Target: acylphosphatase from bacteria, MKKCVHLHIQGLVQGVGFRYFVNKSARQHYLGGWVKNLPDGRVEVMAEGEELELQEFVSAMRKGSRFSTVQNVEVEWLPATNKFNHFQIID
Starting binder, a nanobody numbered sequentially along its chain: QVQLVESGGALVQPGGSLRLSCAASGFTVSGRLVRWYRQAPGKEREWVAGMSRSGRYISYEDSVKGRFTISRDDARNTVYLQMNSLKPEDTAVYYCNVLLTRDYWGQGTQVTVSS

Backbone model:
């Protein structure tokens, strides 16, 4: 089933290559959407794809990358929009 | 060559059980999203069950929850669908599916539930 997730990720997640990690993980799970840094130090993600791939993706976000520290991931599940062709980093 | 071959479909009475197998070749089922679909005559193919690439996340269509179980044997590179408490409404061709860069499908196996 296709779904969408909207994530807010808190911790040591900016300036450490985290958006690249998110982008690589999203592409490995065949997801469309985007990732961006927020002015408050969080990272925001919108990801769309197969629900079971999204669940694996969210698990990967909670674990984080080698150089990051993820302290919290707020997760909102949404209906699929079918508006995303690829995954990209945005500023 | 990616190939999926389903087997185990049969004619059974209502309340009976079957185990479907999906043998994979050309890739390993571990690390891949695997799913079962079914198609009754004159109807669209519908999703039945799925297992995430790690095997950690499993989901079922509401009408089969508690009756069907998806599982995976990585050593045999095979996916299973255990079907219990079968009903006439479960009559369909059952298809195995894997998501790689695209969807790959098996040829299907016929399940018929009839008294």
């Amino acid at each position: 089933m296709k779904k969408c997730v909207h994530l807010h990720i808190q911790g040591l997640v900016q300036g450490v290559g985290f958006r690249y990690f998110v982008n690589k993980s999203a592409r490995q799970h065949y997801l469309g959407g985007w990732v961006k840094n927020l002015p408050d130090g969080r990272v925001e993600v919108m990801a769309e794809g197969e629900e079971l791939e999204l669940q694996e993706f969210v698990s990967a976000m909670r674990k984080g990358s080698r150089f990051s520290t993820v302290q919290n991931v707020e997760v909102e599940w949404l209906p699929a929009t079918n508006k995303f062709n690829h995954f990209q980093i945005i500023d | 060559q990616v190939q999926l071959v389903e087997s185990g479909g049969a004619l059974v009475q209502p309340g009976g059980s079957l185990r479907l197998s999906c043998a994979a070749s050309g890739f390993t089922v571990s690390g891949r999203l695997v799913r079962w679909y079914r198609q009754a005559p004159g109807k669209e193919r519908e999703w039945v069950a799925g297992m995430s690439r790690s095997g950690r996340y499993i989901s079922y269509e509401d009408s089969v929850k508690g009756r069907f179980t998806i599982s995976r044997d990585d050593a045999r590179n095979t996916v299973y669908l255990q079907m219990n408490s079968l009903k006439p409404e479960d009559t369909a061709v059952y298809y195995c599916n894997v998501l790689l860069t695209r969807d790959y499908w098996g040829q299907g196996t016929q399940v018929t539930v009839s008294s």

Every effect on binding described here is a computed judgment, based on how a structure prediction model rated the interface; the structures are predicted too, and nothing has been measured.

Q: Is the combination of glutamine in place of Arg53, tryptophan in place of Tyr57, glycine in place of Ile58 (all in CDR2) and isoleucine in place of Leu99 (CDR3) deleterious to binding of the target?

A: Yes, it is predicted to be strongly deleterious, so the starting design remains the template. There, the side chain of Arg53 hydrogen-bonds to the backbone of the target's Gln28, forms a salt bridge with the target's Glu53, and packs against His29 and Glu56. Tyr57 lies against Gln55 and Glu56, Leu99 against Tyr30, while Ile58 only grazes Leu52. The candidate's complex is not modelled with confidence, so its new contacts cannot be read. One likely factor is that glutamine has no charge to offer Glu53, but the four substitutions are not separated.

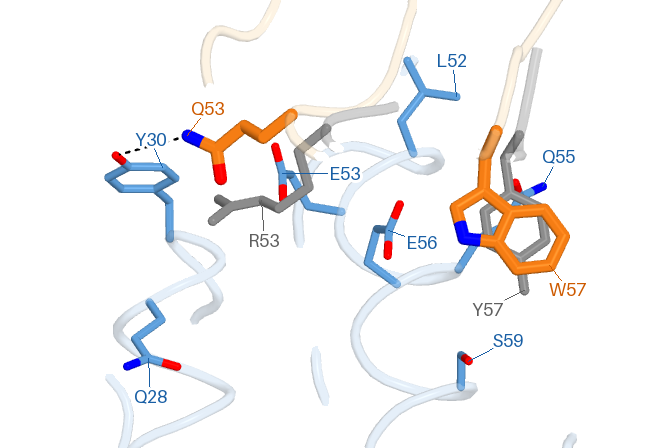
Glutamine in place of Arg53 and tryptophan in place of Tyr57, with the old side chains gray, the new ones orange and target residues including Gln28, Glu53, Gln55 and Glu56 blue. Each close-up shows one of several predicted models, with close polar atoms joined by dashes; the description keeps to bonds found in a majority of the models.

Q: Is binding to the target diminished in the variant with lysine in place of Arg35 (CDR1), isoleucine in place of Met51 and phenylalanine in place of Tyr57 (CDR2), and arginine in place of Thr101 (CDR3)?

A: No; it is predicted to be enhanced, and all four substitutions enter the template. The listed contacts hardly change. Lys35 keeps the salt bridge with the target's Glu50, as expected when one positive side chain replaces another. Phe57 still packs on Gln55 and Glu56, Ile51 still brushes Leu52, and Arg101 still touches Tyr30 only lightly. The contacts therefore do not explain the gain, and it cannot be assigned to any one substitution.

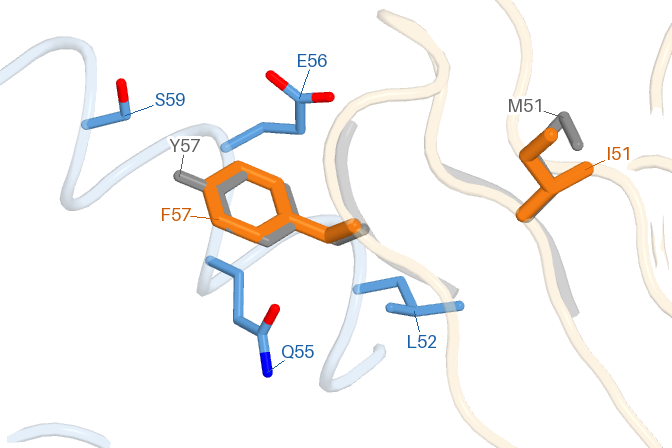
Phenylalanine in place of Tyr57 and isoleucine in place of Met51, shown with the target's Leu52, Gln55, Glu56 and Ser59.

Q: How would binding to the target shift if the binder took on tyrosine in place of Phe57, in CDR2?

A: It would probably not shift, by the model's reckoning, and the template keeps Phe57. Tyrosine packs on the target's Gln55 and Glu56 just as phenylalanine does. Nearby, the binder's Arg56 loses a salt bridge with the target's Glu56, yet the prediction barely responds. A plausible reading is that the aromatic ring matters here and the hydroxyl adds little.

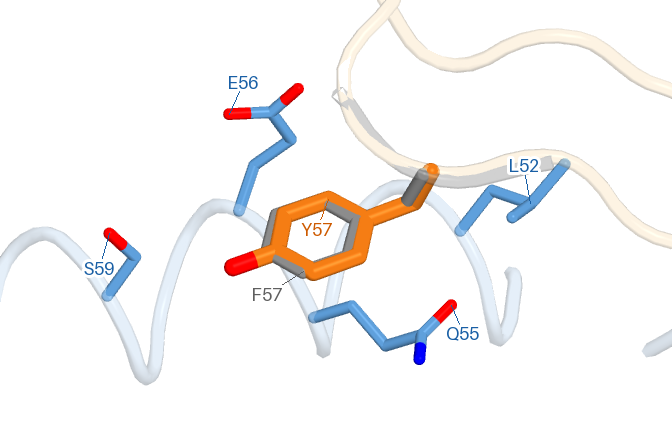
Tyrosine in place of Phe57, shown with the target's Leu52, Gln55, Glu56 and Ser59.

Q: Is the pairing of arginine in place of Leu33 (CDR1) with asparagine in place of Leu99 (CDR3) deleterious to binding of the target?

A: Yes, it is expected to be strongly deleterious, and the template is unchanged. Leu33 packs on the target's Glu50, Leu52 and Glu53. Arg33 covers the same three residues and adds a salt bridge with Glu53, but Lys35 loses its own salt bridge with Glu50. Asn99, meanwhile, makes no lasting contact with the target, where Leu99 had packed on Tyr30. Asparagine is smaller in reach and more polar than a residue suited to lying against an aromatic ring, which may be part of the cost. The two substitutions were made together, so their shares are unknown.

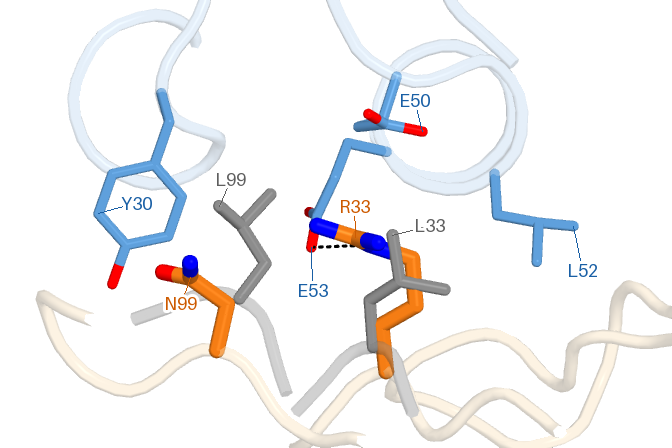
Arginine in place of Leu33 and asparagine in place of Leu99, shown with the target's Tyr30, Glu50, Leu52 and Glu53.

Q: Is binding to the target diminished in the variant with tyrosine in place of Ser54 and valine in place of Ile58, both in CDR2?

A: Yes, it is predicted to be greatly diminished, and the template stands. Ser54 holds the target's Glu56 with two hydrogen bonds, one from its backbone and one from its side chain. Tyr54 keeps neither and has no stable contact of its own. Ser52 also stops packing on Leu52, while Arg32 gains a hydrogen bond to Tyr30. Val58 only skims Leu52, as Ile58 did. The likeliest inference is that tyrosine is too bulky for a spot that serine fits, though the valine was never tested alone.

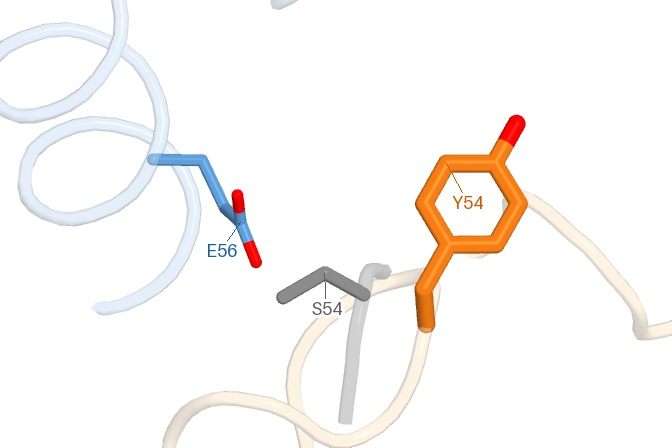
Tyrosine in place of Ser54, shown with the target's Glu56.

Q: How would binding to the target shift if the binder took on leucine in place of Phe57, in CDR2?

A: It would likely weaken a great deal, according to the model, so Phe57 stays in the template. Leu57 still packs on the target's Gln55 and Glu56. The losses are at its neighbors: Ser52 no longer packs on Leu52, and Arg56 drops its hydrogen bond to Ser59. Since tyrosine was tolerated at this position and leucine is not, a flat aromatic side chain seems to be what counts, beyond being merely hydrophobic.

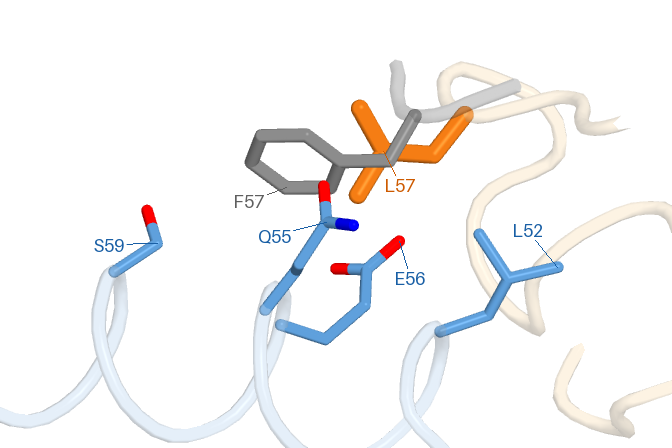
Leucine in place of Phe57, shown with the target's Leu52, Gln55, Glu56 and Ser59.

Q: Is glutamine in place of Gly50, together with valine in place of Ile58, both in CDR2, deleterious to binding of the target?

A: Yes, the prediction is strongly deleterious, and neither substitution is kept. Gly50 merely grazes the target's Leu52, whereas Gln50 packs on it, and Phe57 begins to pack there as well. In exchange, Leu99 in CDR3 loses its packing on Tyr30. More contact at Leu52 has not helped. Glutamine is far larger than glycine, so it may push the surrounding loops out of place, but the valine came along with it and the blame cannot be fixed.

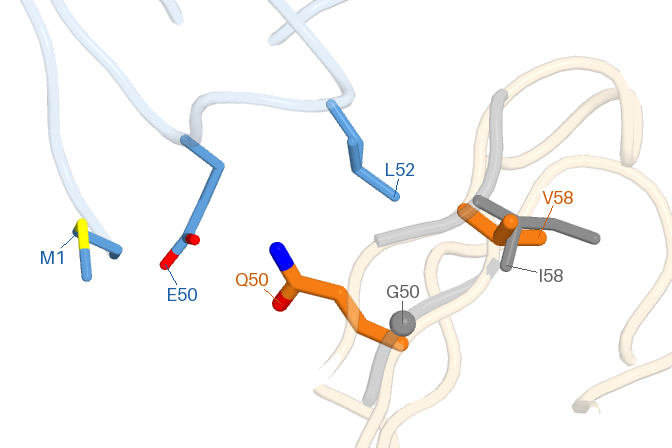
Glutamine in place of Gly50 and valine in place of Ile58, shown with the target's Met1, Glu50 and Leu52.

Q: Is binding to the target diminished in the variant with glycine in place of Leu100 and asparagine in place of Asp103, both in CDR3?

A: No; it is predicted to be enhanced, and both substitutions join the template. On paper something is lost: the backbone of Leu100 hydrogen-bonds to the target's Tyr30, and Gly100 only brushes that residue. Residue 103 has no steady contact with the target before or after. The one listed gain is that Leu99 now packs on Glu53 as well as Tyr30. Glycine's small size may let the loop settle differently, but the contacts alone do not settle the matter, nor which substitution is responsible.

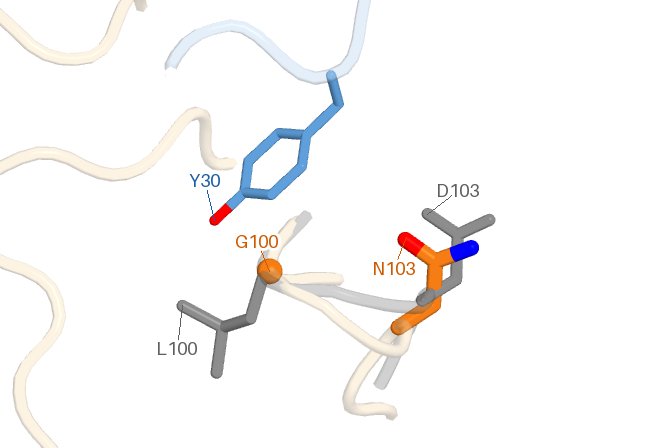
Glycine in place of Leu100 and asparagine in place of Asp103, shown with the target's Tyr30.

Q: How would binding to the target shift if the binder took on phenylalanine in place of Ser54, lysine in place of Arg56 and threonine in place of Ser59 (CDR2), with aspartate in place of Gly100 (CDR3)?

A: It would likely weaken severely, in the model's view, and the template is kept. Phe54 loses both of serine's hydrogen bonds to the target's Glu56 and only grazes it. Lys56 keeps the hydrogen bond to Ser59 but not the salt bridge with Glu56. There are gains too: Thr59 packs on Leu52, and Asp100 hydrogen-bonds to Tyr30. They evidently do not compensate. Phenylalanine's bulk and lack of polar groups probably suit position 54 poorly, though four substitutions share the result.

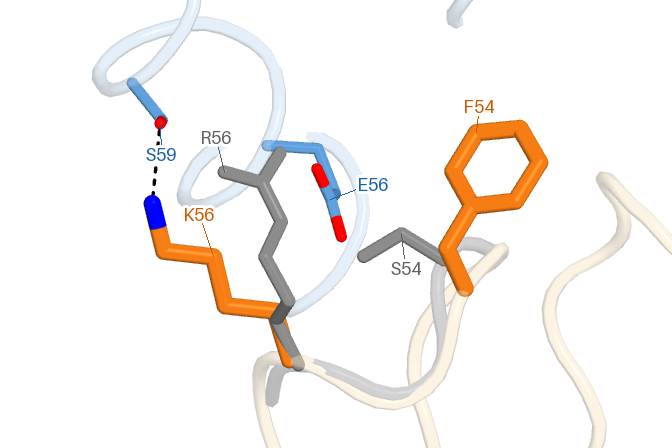
Lysine in place of Arg56 and phenylalanine in place of Ser54, shown with the target's Glu56 and Ser59.

Q: Is the set of serine in place of Thr28 and arginine in place of Lys35 (CDR1), with methionine in place of Ile51 and valine in place of Arg56 (CDR2), deleterious to binding of the target?

A: Yes, it is predicted to be deleterious, though less drastically than many swaps here, and the template holds. Arg35 keeps the salt bridge with the target's Glu50, Met51 grazes Leu52 as before, and residue 28 has no steady contact either way. The visible change is at position 56: arginine's salt bridge with Glu56 and hydrogen bond to Ser59 give way to a light touch on Glu56. Valine has neither charge nor a polar side chain, which probably accounts for some of the loss, but nothing here isolates it.

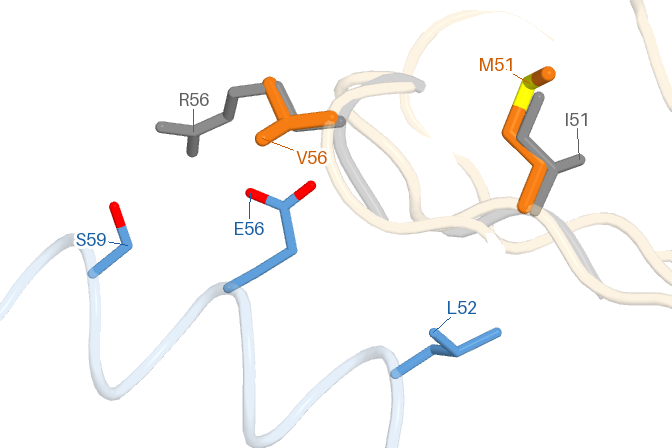
Valine in place of Arg56 and methionine in place of Ile51, shown with the target's Leu52, Glu56 and Ser59.

Q: Is binding to the target diminished in the variant with glutamate in place of Arg53 (CDR2) and methionine in place of Arg101 (CDR3)?

A: Yes, the model expects it to be greatly diminished, and the template keeps both arginines. Arg53 now hydrogen-bonds to His29 as well as to the backbone of Gln28, besides its salt bridge with the target's Glu53. Glu53 of the binder still packs on His29 and Glu56, but its negative charge sits close to the target's Glu53 and Glu56. Repulsion between like charges is the natural inference. Met101 touches Tyr30 as lightly as Arg101 did, though its share remains untested.

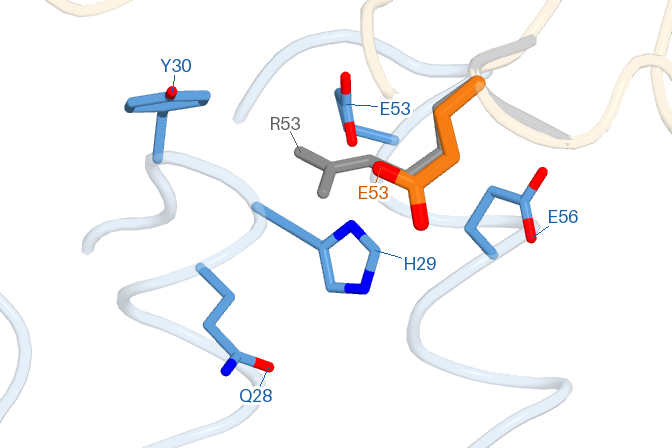
Glutamate in place of Arg53, shown with the target's Gln28, His29, Tyr30, Glu53 and Glu56.

Q: How would binding to the target shift if the binder took on arginine in place of Ser54 (CDR2) and tryptophan in place of Gly100 (CDR3)?

A: It would likely weaken markedly, by prediction, and the template does not change. Arg54 forms a salt bridge with the target's Glu56, but both of serine's hydrogen bonds to that residue disappear, and neighboring Arg53 loses its hydrogen bond to His29. Trp100 touches Tyr30 no more firmly than glycine did. A favorable charge pairing is thus not enough; the larger side chain at 54 may disturb its surroundings, although the tryptophan could equally be at fault.

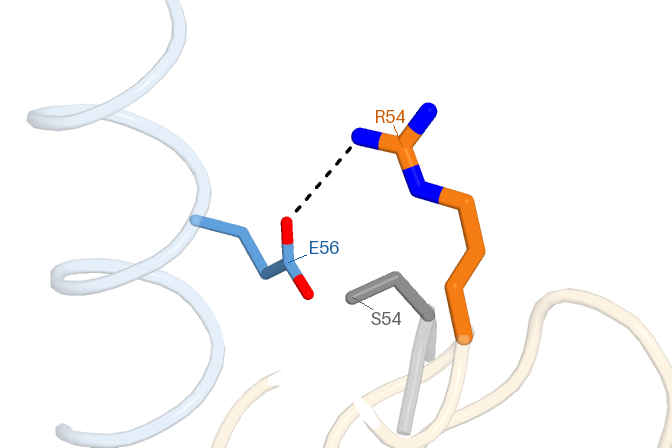
Arginine in place of Ser54, shown with the target's Glu56.

Q: Is isoleucine in place of Arg53, in CDR2, deleterious to binding of the target?

A: Yes, strongly deleterious by prediction, and here the substitution stands alone. Arg53 remains in the template. Ile53 still packs on the target's His29 and Glu56, and its backbone hydrogen-bonds to Glu53, but the salt bridge and the side-chain hydrogen bonds to Gln28 and His29 are gone. Leu99 also moves its packing from Tyr30 and Glu53 to Glu50. An uncharged, nonpolar side chain cannot replace what arginine does beside these acidic residues.

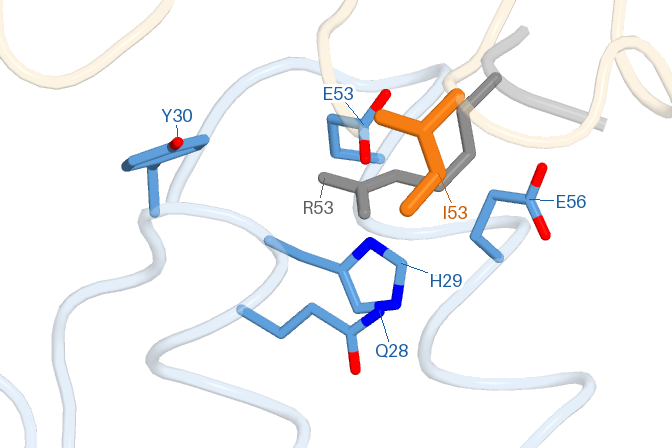
Isoleucine in place of Arg53, shown with the target's Gln28, His29, Tyr30, Glu53 and Glu56.

Q: Is binding to the target diminished in the variant with threonine in place of Ser52, in CDR2?

A: Yes, it is predicted to be greatly diminished, and Ser52 is retained. This is surprising from the contacts: Thr52 still packs on the target's Leu52 and Glu56 and still hydrogen-bonds to Glu56. Phe57 even gains packing on Ser59, while Arg53 loses its packing on Glu56. Threonine's extra methyl group may crowd the site, but the listed contacts do not fully explain so large a drop.

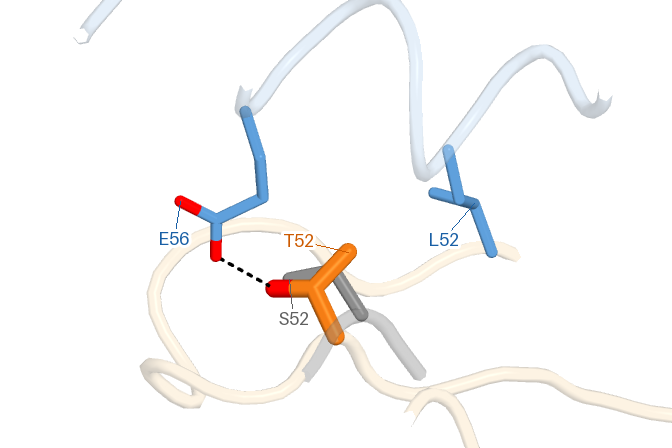
Threonine in place of Ser52, shown with the target's Leu52 and Glu56.

Q: How would binding to the target shift if the binder took on arginine in place of Lys35 (CDR1), methionine in place of Ile51 and isoleucine in place of Arg56 (CDR2), and arginine in place of Leu99 (CDR3)?

A: It would likely weaken greatly, the model suggests, and the template is untouched. Arg35 again preserves the salt bridge with the target's Glu50. Ile56 has no stable contact, so the salt bridge with Glu56 and the hydrogen bond to Ser59 are both lost, as might be expected of a nonpolar side chain. Arg99 packs on Tyr30 but no longer on Glu53, and Arg53 loses its hydrogen bond to His29. The effects of the four substitutions cannot be separated.

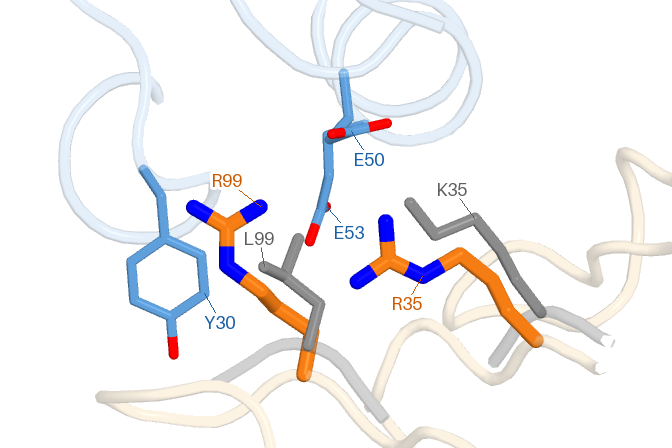
Arginine in place of Leu99 and arginine in place of Lys35, shown with the target's Tyr30, Glu50 and Glu53.

Q: Is tyrosine in place of Leu99, in CDR3, deleterious to binding of the target?

A: No; it is predicted to be advantageous, and Tyr99 enters the template. Leu99 packs on the target's Tyr30 and Glu53; Tyr99 packs on both and on Glu50 too, while Phe57 gains packing on Ser59. Because this is a single substitution, the gain belongs to it. The larger aromatic side chain probably covers more of the target than leucine can.

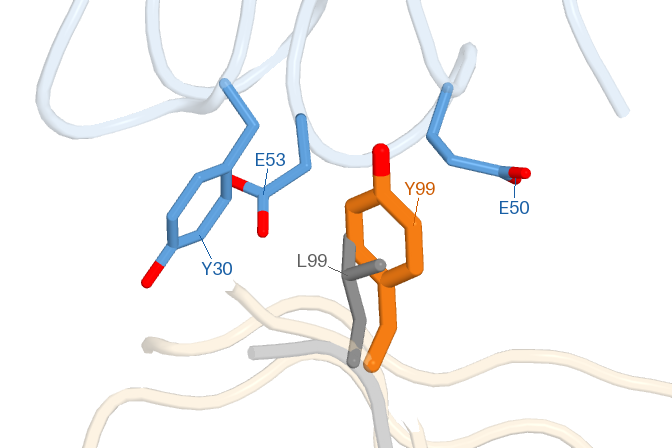
Tyrosine in place of Leu99, shown with the target's Tyr30, Glu50 and Glu53.

This last template is the best design overall, predicted to bind far better than the starting one. It carries Lys35, Ile51, Phe57, Tyr99, Gly100, Arg101 and Asn103: QVQLVESGGALVQPGGSLRLSCAASGFTVSGRLVKWYRQAPGKEREWVAGISRSGRFISYEDSVKGRFTISRDDARNTVYLQMNSLKPEDTAVYYCNVYGRRNYWGQGTQVTVSS

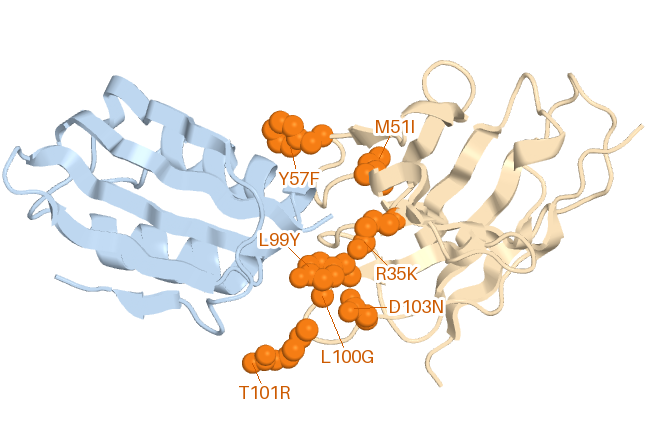
The whole final complex, with the target pale blue, the binder pale orange and the side chains that differ from the start as orange spheres.

Q: What does this target want from a binder?

A: The predictions favor a CDR2 that answers an acidic surface. Position 53 carries much of the interface and needs arginine: isoleucine alone is costly, and glutamine and glutamate fare badly in combinations. Position 56 also appears to want arginine, though its replacements always came with other changes. Positions 52 and 54 favor serine. Threonine alone hurts at 52, and tyrosine, phenylalanine and arginine all accompany large losses at 54. Position 57 wants an aromatic ring, with phenylalanine and tyrosine about equal and leucine much worse; tryptophan appears only in a failed combination.

In CDR3, tyrosine is the best residue tried at 99, reaching Tyr30, Glu50 and Glu53. Glycine at 100 belongs to an improved pair, but its own contribution is unproven. In CDR1, a positive side chain at 35 holds Glu50, and lysine and arginine both do so; which is better remains open. Leu33 packs well, and its one replacement was never tested alone.

What to avoid, on these predictions, is negative charge facing the target's glutamates, bulk where serine fits, and the assumption that one added contact repays a disturbed neighbor.